# Editing a nanobody against a DUF1572 domain-containing protein

The target is a DUF1572 domain-containing protein: MSNSTNFHADFIRNIRSKLEELKSDTKKAIMQMEEESICWSPNEQSNSVDVLVKHMSGNLISRWTDFLTTDGEKKDRDRDSEFESTIESREELLKVWENGCDAFFKAIDSIEEKHLLQTIYIRNKPHTVLEAIIRSITHISIHVGQVIYIAKQVTPEDKWTTLSIPKRKDKK

The starting nanobody, numbered sequentially along its chain: EVQLVESGGGLVQPGRSLTLSCAASGFTVSELLMGWYRQAPGKQRELVAAIYGGESAYADSVKGRFTISRDNAKNSIYLQMNSLRPEDTALYYCAAIDLDAGSTYWGQGTQVTVSS

Backbone model:
Amino acid sequence: MSNSTNFHADFIRNIRSKLEELKSDTKKAIMQMEEESICWSPNEQSNSVDVLVKHMSGNLISRWTDFLTTDGEKKDRDRDSEFESTIESREELLKVWENGCDAFFKAIDSIEEKHLLQTIYIRNKPHTVLEAIIRSITHISIHVGQVIYIAKQVTPEDKWTTLSIPKRKDKK
Amino acid sequence: EVQLVESGGGLVQPGRSLTLSCAASGFTVSELLMGWYRQAPGKQRELVAAIYGGESAYADSVKGRFTISRDNAKNSIYLQMNSLRPEDTALYYCAAIDLDAGSTYWGQGTQVTVSS
């Protein structure tokens, strides 16, 4: 059986590629920050980089652990603690990020064609597996954007390496 | 500036057919994952058909009765709905998912009512 030319194979390949980019961009942004800035936030209403990473990781682990047989909001998830700034170590933060991403990758790699439009539940609301994947990618993309913005804001201009296509004035 | 405009909804009798259209502007339909969702009164919105690249997928409730297609020249997608049932009554939405941007765009919806 070949899945290389069907909807499932094409969709999963694209999602995996996008997740790899998001994982890499987040890591690169964190590596460019001063370690002292990991817990910094612009104001009391905004999340620091460590909070954003904790939230993304906690969300991914909750959604994707045993996703075919359990609700995407696990009862043992301590969501409130994700929003407390508690990780000052770059090494610890990157491990948290890796663990969250690994939960999603493991789920994506286990998804067969028959699962993709199967119904699963998040907070007792129905979603297809495909829809749940899209929701997770969207959620992560928003927060990765926030991480990159904060990392760029707190990193001296001459020490920042652009993660996207450079501005023309930056091409030297 | 992305816009999705659905059309083709209406009142039809059980067993009949209907074709929904979604005209897109601000992007090229072949570049994104495109889908048809529906929402019946008091129920959650559900994905019924999707097209990505040259391939299509369907929810079990509509498989064999509904066909999603794409016309790149008109920058549009379609949903051919055959053998309609009263339980197909819903507001049908066109959706475009930009995986690179992490964005989903929605149309305003077109009503399909299957009734005697």

All structures and outcomes here are computed rather than measured, with each effect coming from a comparison of how the predicted interfaces score.

Mutant 1. Glu55Tyr, in CDR2, ranks worse than the starting design, which remains the parent sequence. The binder's glutamate lies against target Thr5, Asn6 and Phe7. With tyrosine there, the nanobody cannot be placed reliably, so whether the ring or the lost charge is responsible stays open.

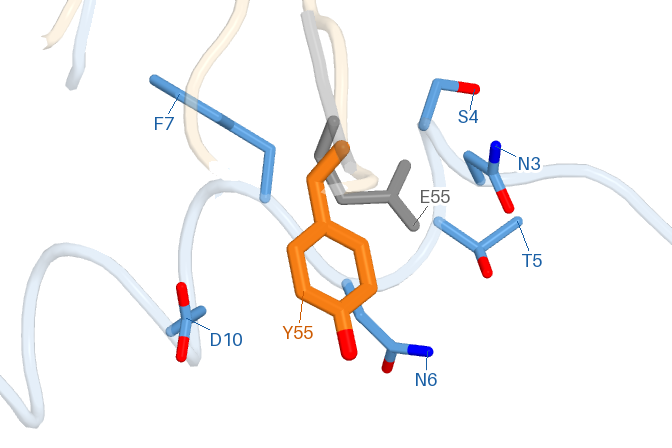
Glu55Tyr near target Thr5, Asn6, Phe7 and Asp10, with the old side chain in gray, the new one in orange and target residues in blue. The close-ups each come from a single predicted structure, whose polar contacts are dashed; the text goes by what most predictions agree on, which may be fewer bonds.

Mutant 2. Leu33Ile/Tyr52Trp/Leu99Met, an edit in each CDR, is inferior by the score. In the parent sequence, Leu33 and Tyr52 both meet target Phe7 and Phe11, Tyr52 hydrogen-bonds to target Asn14, and Leu99 touches target Ile15. The mutant has no dependable pose, and the blame cannot be divided among its edits.

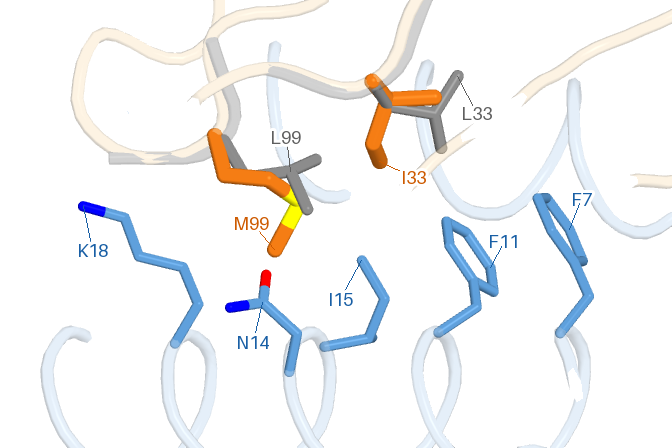
Leu33Ile and Leu99Met laid onto the earlier pose, near target Phe7, Phe11 and Ile15.

Mutant 3. Tyr52Arg/Asp100Asn ranks worse. Arginine puts a charge where the binder had an aromatic ring against target Phe7 and Phe11, plausibly a poor trade. Binder Asp100 reaches target Lys18 through its backbone, a bond asparagine could keep in principle, but the new pose is too uncertain to check.

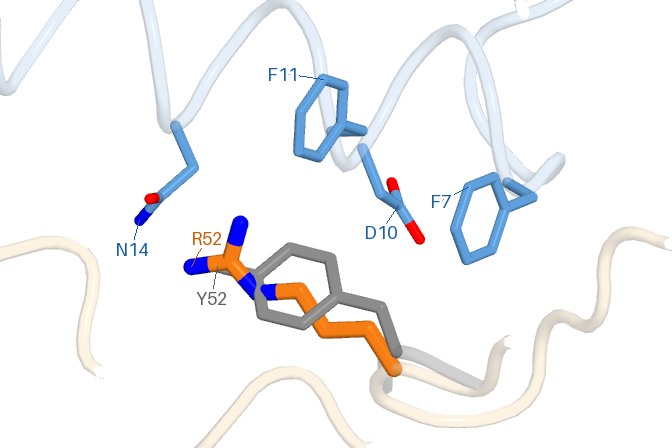
Tyr52Arg laid onto the earlier pose, beside target Phe7, Asp10, Phe11 and Asn14.

Mutant 4. With Ser56Trp/Ala57Val in CDR2, the design ranks worse. Binder Ser56 only grazes target Phe7, while Ala57 rests against target Phe7 and Leu117. A large ring and a side chain branched near the backbone may be awkward together in this loop, though no reliable pose supports that idea.

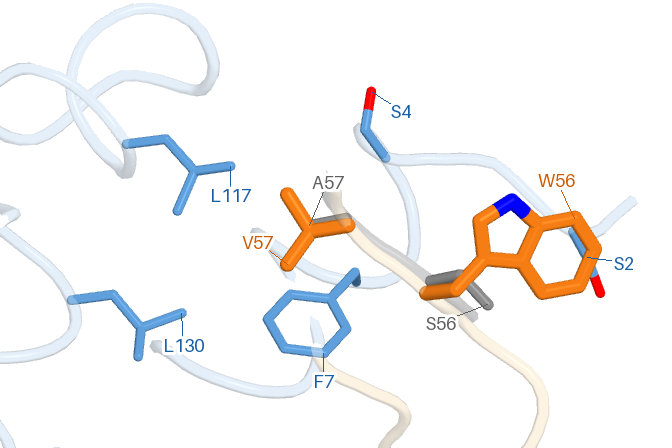
Ser56Trp/Ala57Val near target Phe7, Leu117 and Leu130.

Mutant 5. Gly102Ala, in CDR3, ranks about level with the parent sequence and is not kept. The added methyl group turns a glancing contact with target Thr138 into proper packing, which apparently adds too little to matter.

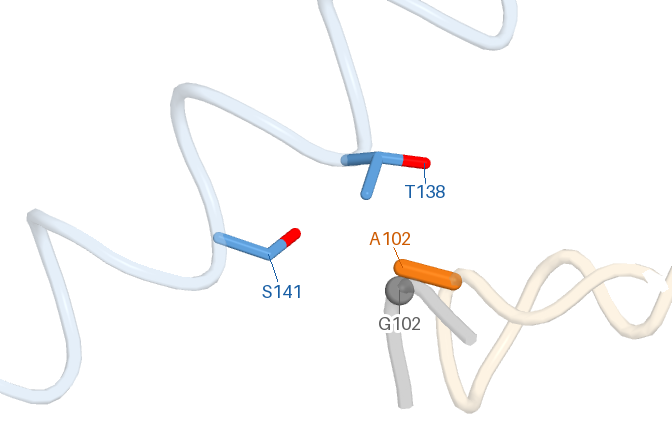
Gly102Ala beside target Thr138 and Ser141.

Mutant 6. Ser56Thr/Ala57Leu/Ala101Thr is superior by the score and becomes the parent sequence. Binder Leu57 offers target Phe7 and Leu117 more hydrophobic surface than alanine does. Thr56 still only skims target Phe7, and Thr101 now brushes target Thr138. Elsewhere, the backbone of binder Gly102 gains a hydrogen bond to Thr138, while binder Leu47 loses target Leu130. Fuller packing and the new bond are both plausible explanations, but no edit is tested alone.

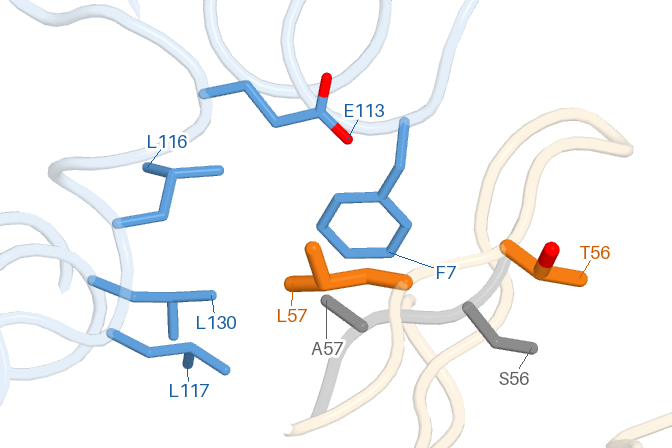
Ser56Thr and Ala57Leu near target Phe7, Glu113, Leu116 and Leu117.

Mutant 7. Gly53Glu/Glu55Arg/Thr56Arg ranks far worse. In the parent sequence, Gly53 and Glu55 both lie near target Asp10, so these edits remove one acid from that neighborhood but introduce another. They also crowd long, charged side chains into CDR2 and take away a flexible glycine. Any of this could matter, and the prediction settles on no clear placement.

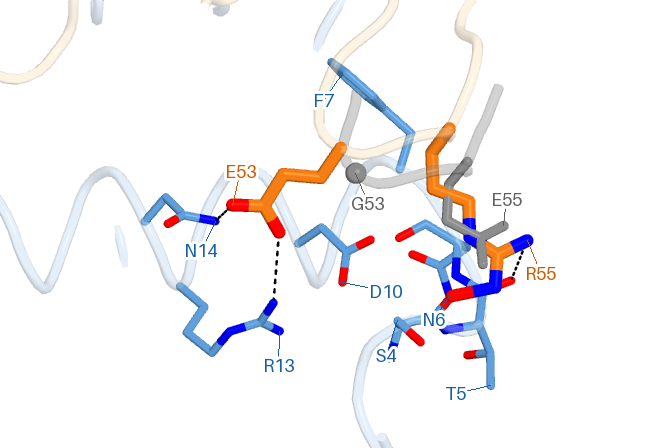
Gly53Glu and Glu55Arg near target Phe7, Asp10, Arg13 and Asn14.

Mutant 8. Leu99Met leaves the ranking essentially unchanged and is not carried forward. In this parent sequence, CDR3's Leu99 sits against target Phe11 and Asn14. Methionine keeps both and extends to target Ile15, but the bond from binder Gly102 to target Thr138 disappears, perhaps offsetting the gain.

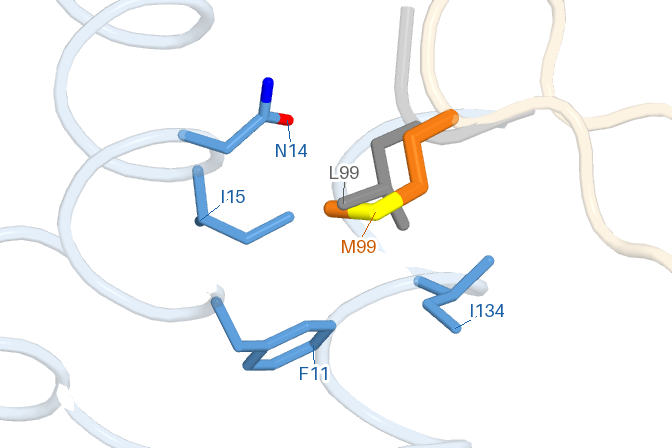
Leu99Met among target Phe11, Asn14, Ile15 and Ile134.

Mutant 9. By the score, Tyr52Phe/Glu55Tyr is far inferior. Phenylalanine keeps the binder's ring at 52 but lacks the hydroxyl, the likely partner of target Asn14, while position 55 gains bulk beside target Asn6 and Phe7. There is no trustworthy pose to inspect, though mutant 1 makes Glu55Tyr a suspect.

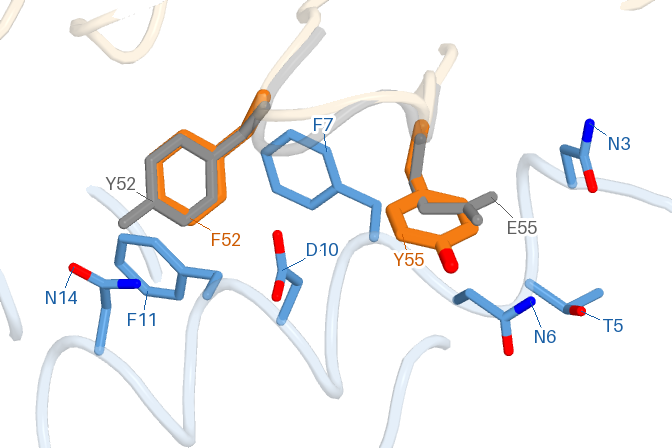
Tyr52Phe/Glu55Tyr near target Asn6, Phe7, Asp10, Phe11 and Asn14.

Mutant 10. Tyr52Phe/Leu57Tyr ranks about the same, and the parent sequence stays. The nanobody, however, adopts a different pose. Its positions 52 and 57, which both met target Phe7, no longer hold any consistent contact with the target. The tie therefore says little about how these rings would suit the original site.

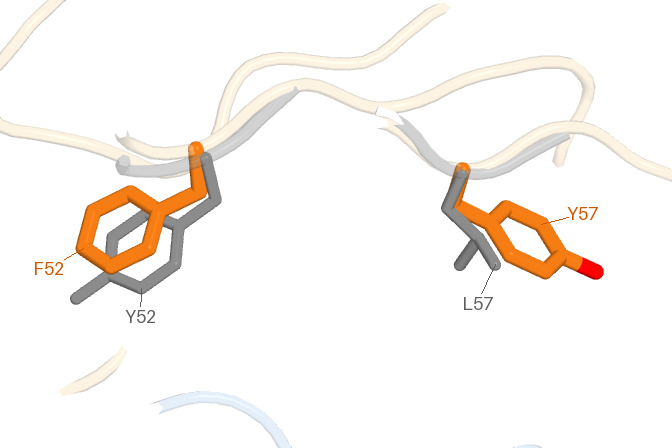
Tyr52Phe/Leu57Tyr with the old binder laid onto the new pose, and no target residue near enough to draw.

Mutant 11. Glu55Tyr, now alone on the current parent sequence, ranks far worse. Binder Glu55 sits close to the similarly charged target Asp10, so removing its charge might be expected to help. Instead the pose becomes uncertain, and the old contacts do not explain why.

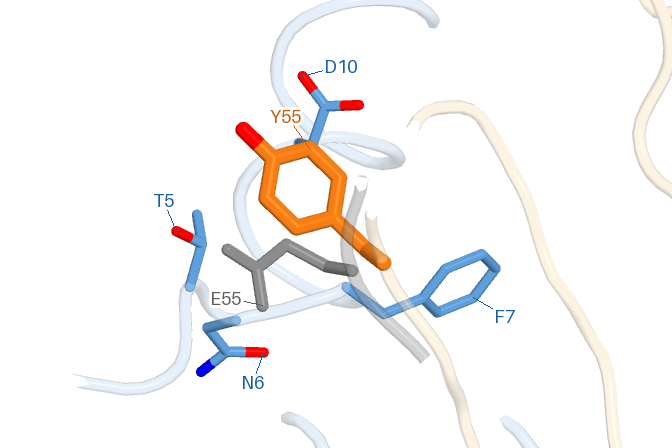
Glu55Tyr beside target Thr5, Asn6, Phe7 and Asp10.

Mutant 12. Leu33Ile/Glu55Tyr/Leu99Met roughly ties with the parent sequence and is set aside. Binder Tyr55 keeps the glutamate's partners and also lies against target Asp10, Met99 spreads to target Ile15 and Lys18, and Leu57 picks up target Glu113. In exchange, binder Ile33 loses target Phe7, and CDR3 loses its backbone hydrogen bonds to target Lys18 and Thr138. Tyrosine at 55 is tolerated in this company, so its cost seems to depend on context.

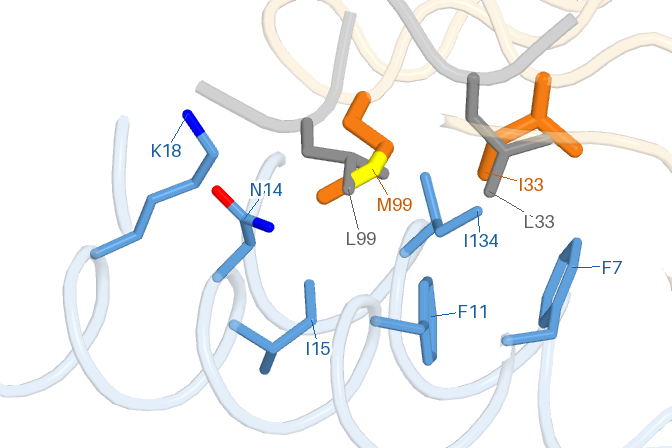
Leu33Ile and Leu99Met near target Phe7, Phe11, Ile15 and Lys18.

Mutant 13. Thr56Ile proves far inferior by the score. The binder's threonine makes only slight contact with target Phe7, yet exchanging it for a larger, nonpolar side chain leaves no convincing pose. Contacts alone cannot account for this; a small polar residue may help CDR2 hold its shape.

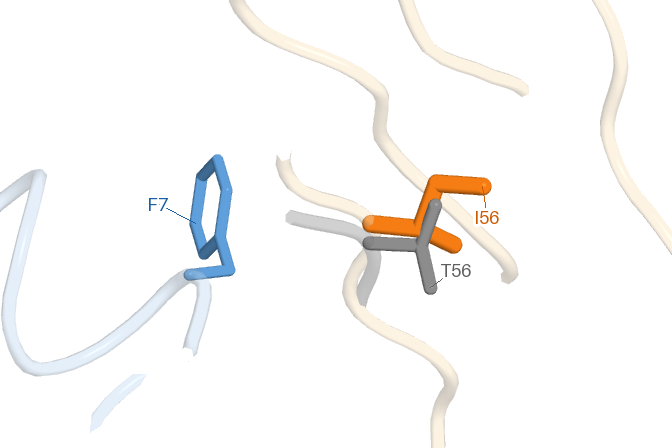
Thr56Ile next to target Phe7.

Mutant 14. Leu57Glu/Tyr58Gly/Ala59Val ranks far worse. Glutamate brings a charge to the spot where binder Leu57 meets the greasy target pair Phe7 and Leu117. Binder Tyr58 and Ala59 only graze Leu117, but glycine could loosen their stretch of backbone. Both ideas are inferences, since the edits come together and the mutant's placement is unresolved.

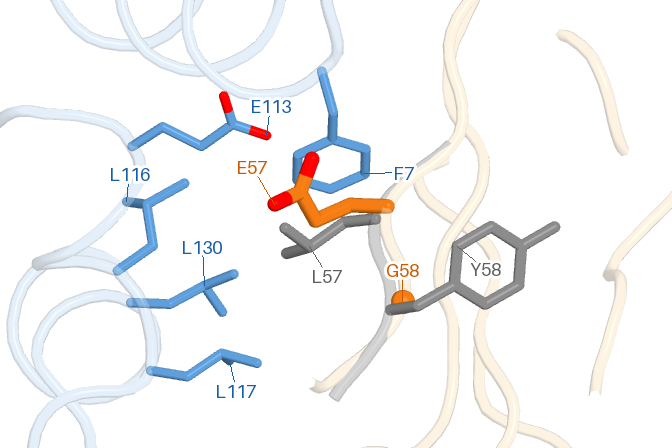
Leu57Glu and Tyr58Gly laid onto the earlier pose, near target Phe7, Glu113 and Leu117.

Mutant 15. Tyr52Trp/Leu99Met ranks better, and both edits join the parent sequence. Binder Trp52 covers target Phe7, Asp10, Phe11 and Asn14 as tyrosine does, without the hydrogen bond, while Met99 touches only Phe11. Binder Asp100 trades its backbone bond to target Lys18 for a salt bridge, Leu57 gains target Glu113, and Gly102 loses its bond to target Thr138. Leu99Met alone is neutral in mutant 8, which points to tryptophan, perhaps through its broader ring. Context still matters: the same pair ranks worse in mutant 2, alongside Leu33Ile on the starting design.

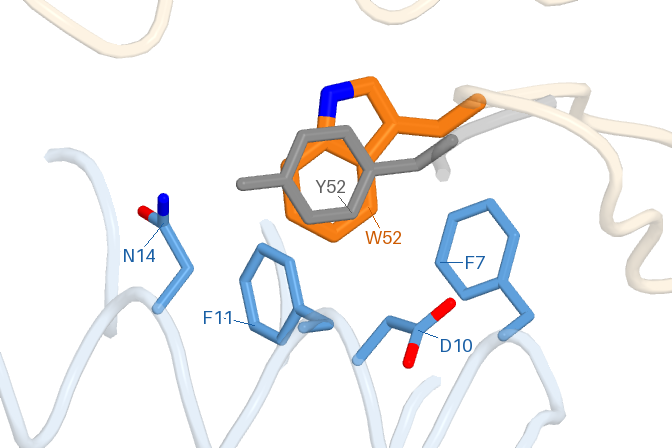
Tyr52Trp against target Phe7, Asp10, Phe11 and Asn14.

Mutant 16. On the updated parent sequence, Glu55Tyr is far inferior by the score. This time there is a pose to read: the binder's tyrosine retains target Thr5, Asn6 and Phe7, and rests against target Asp10 where like charges had been close. That looks favorable, so the contacts leave the drop unexplained.

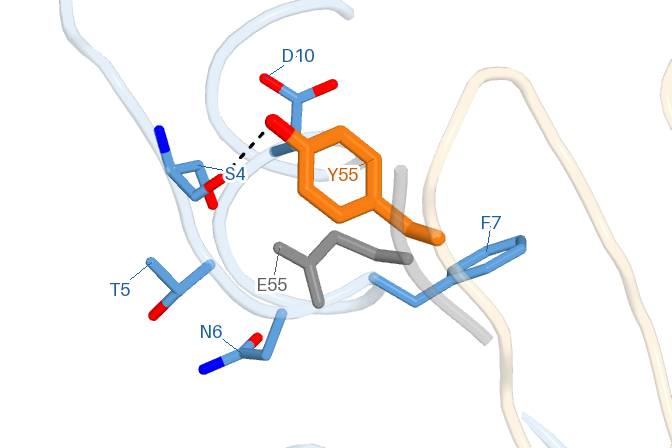
Glu55Tyr with target Ser4, Thr5, Asn6, Phe7 and Asp10.

Mutant 17. Thr104Ile, in CDR3, ranks better and is kept. The binder's threonine has no lasting contact with the target, whereas isoleucine leans on target Glu131, presumably along the carbon portion of that side chain. The binder's framework Gln44 also gains packing and a hydrogen bond with target Tyr121, so part of the benefit may be indirect.

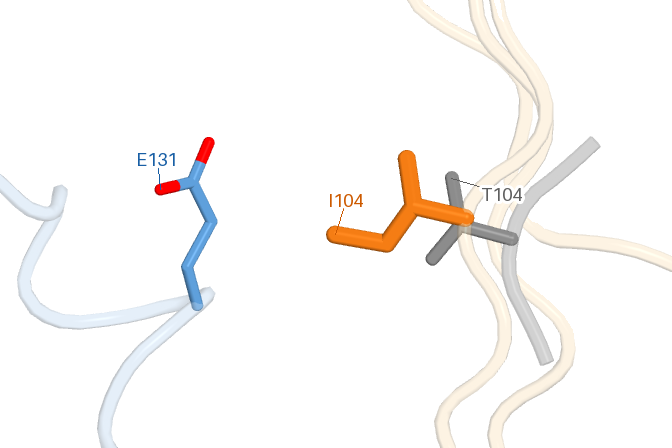
Thr104Ile beside target Glu131.

The best design overall carries Tyr52Trp/Ser56Thr/Ala57Leu/Leu99Met/Ala101Thr/Thr104Ile. It ranks far better than the start, and its interface is predicted with moderate confidence.

Its sequence is: EVQLVESGGGLVQPGRSLTLSCAASGFTVSELLMGWYRQAPGKQRELVAAIWGGETLYADSVKGRFTISRDNAKNSIYLQMNSLRPEDTALYYCAAIDMDTGSIYWGQGTQVTVSS

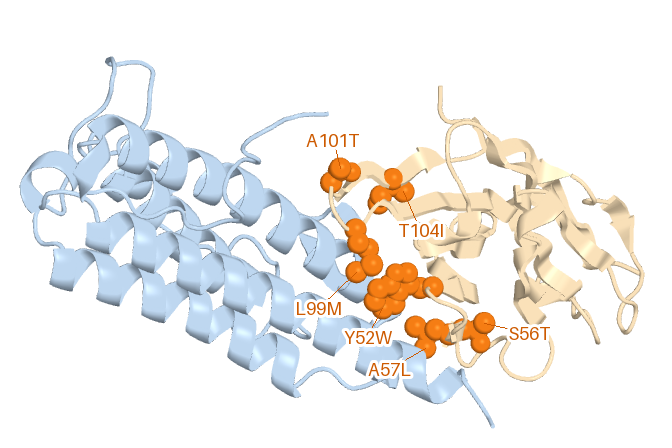
The final complex, with the target in pale blue, the binder in pale orange and side chains that differ from the start as orange spheres.

Against this target, the predictions favor hydrophobic cover for the helical face bearing Phe7 and Phe11. The binder supplies it with Leu33, Ala50, a broad aromatic ring at 52, leucine or methionine at 99, and a leucine at 57 that spans target Phe7, Leu116 and Leu117. Aliphatic side chains extend the footprint, with binder Leu47, Ile97 and Ile104 meeting target Leu117, Ile134 and Glu131, respectively.

Polar contacts complete the modelled interface. Binder Asp100 pairs with target Lys18, and framework Tyr37 and Gln44 hydrogen-bond to target Glu131 and Tyr121.

The predictions also favor keeping glutamate at binder position 55, despite nearby target Asp10, and a small polar residue at 56. They disfavor tyrosine at 55 in most settings, bulky hydrophobic residues at 56, and combinations that add charged side chains to CDR2, including at 52 or 57, where the binder faces the target's nonpolar patch.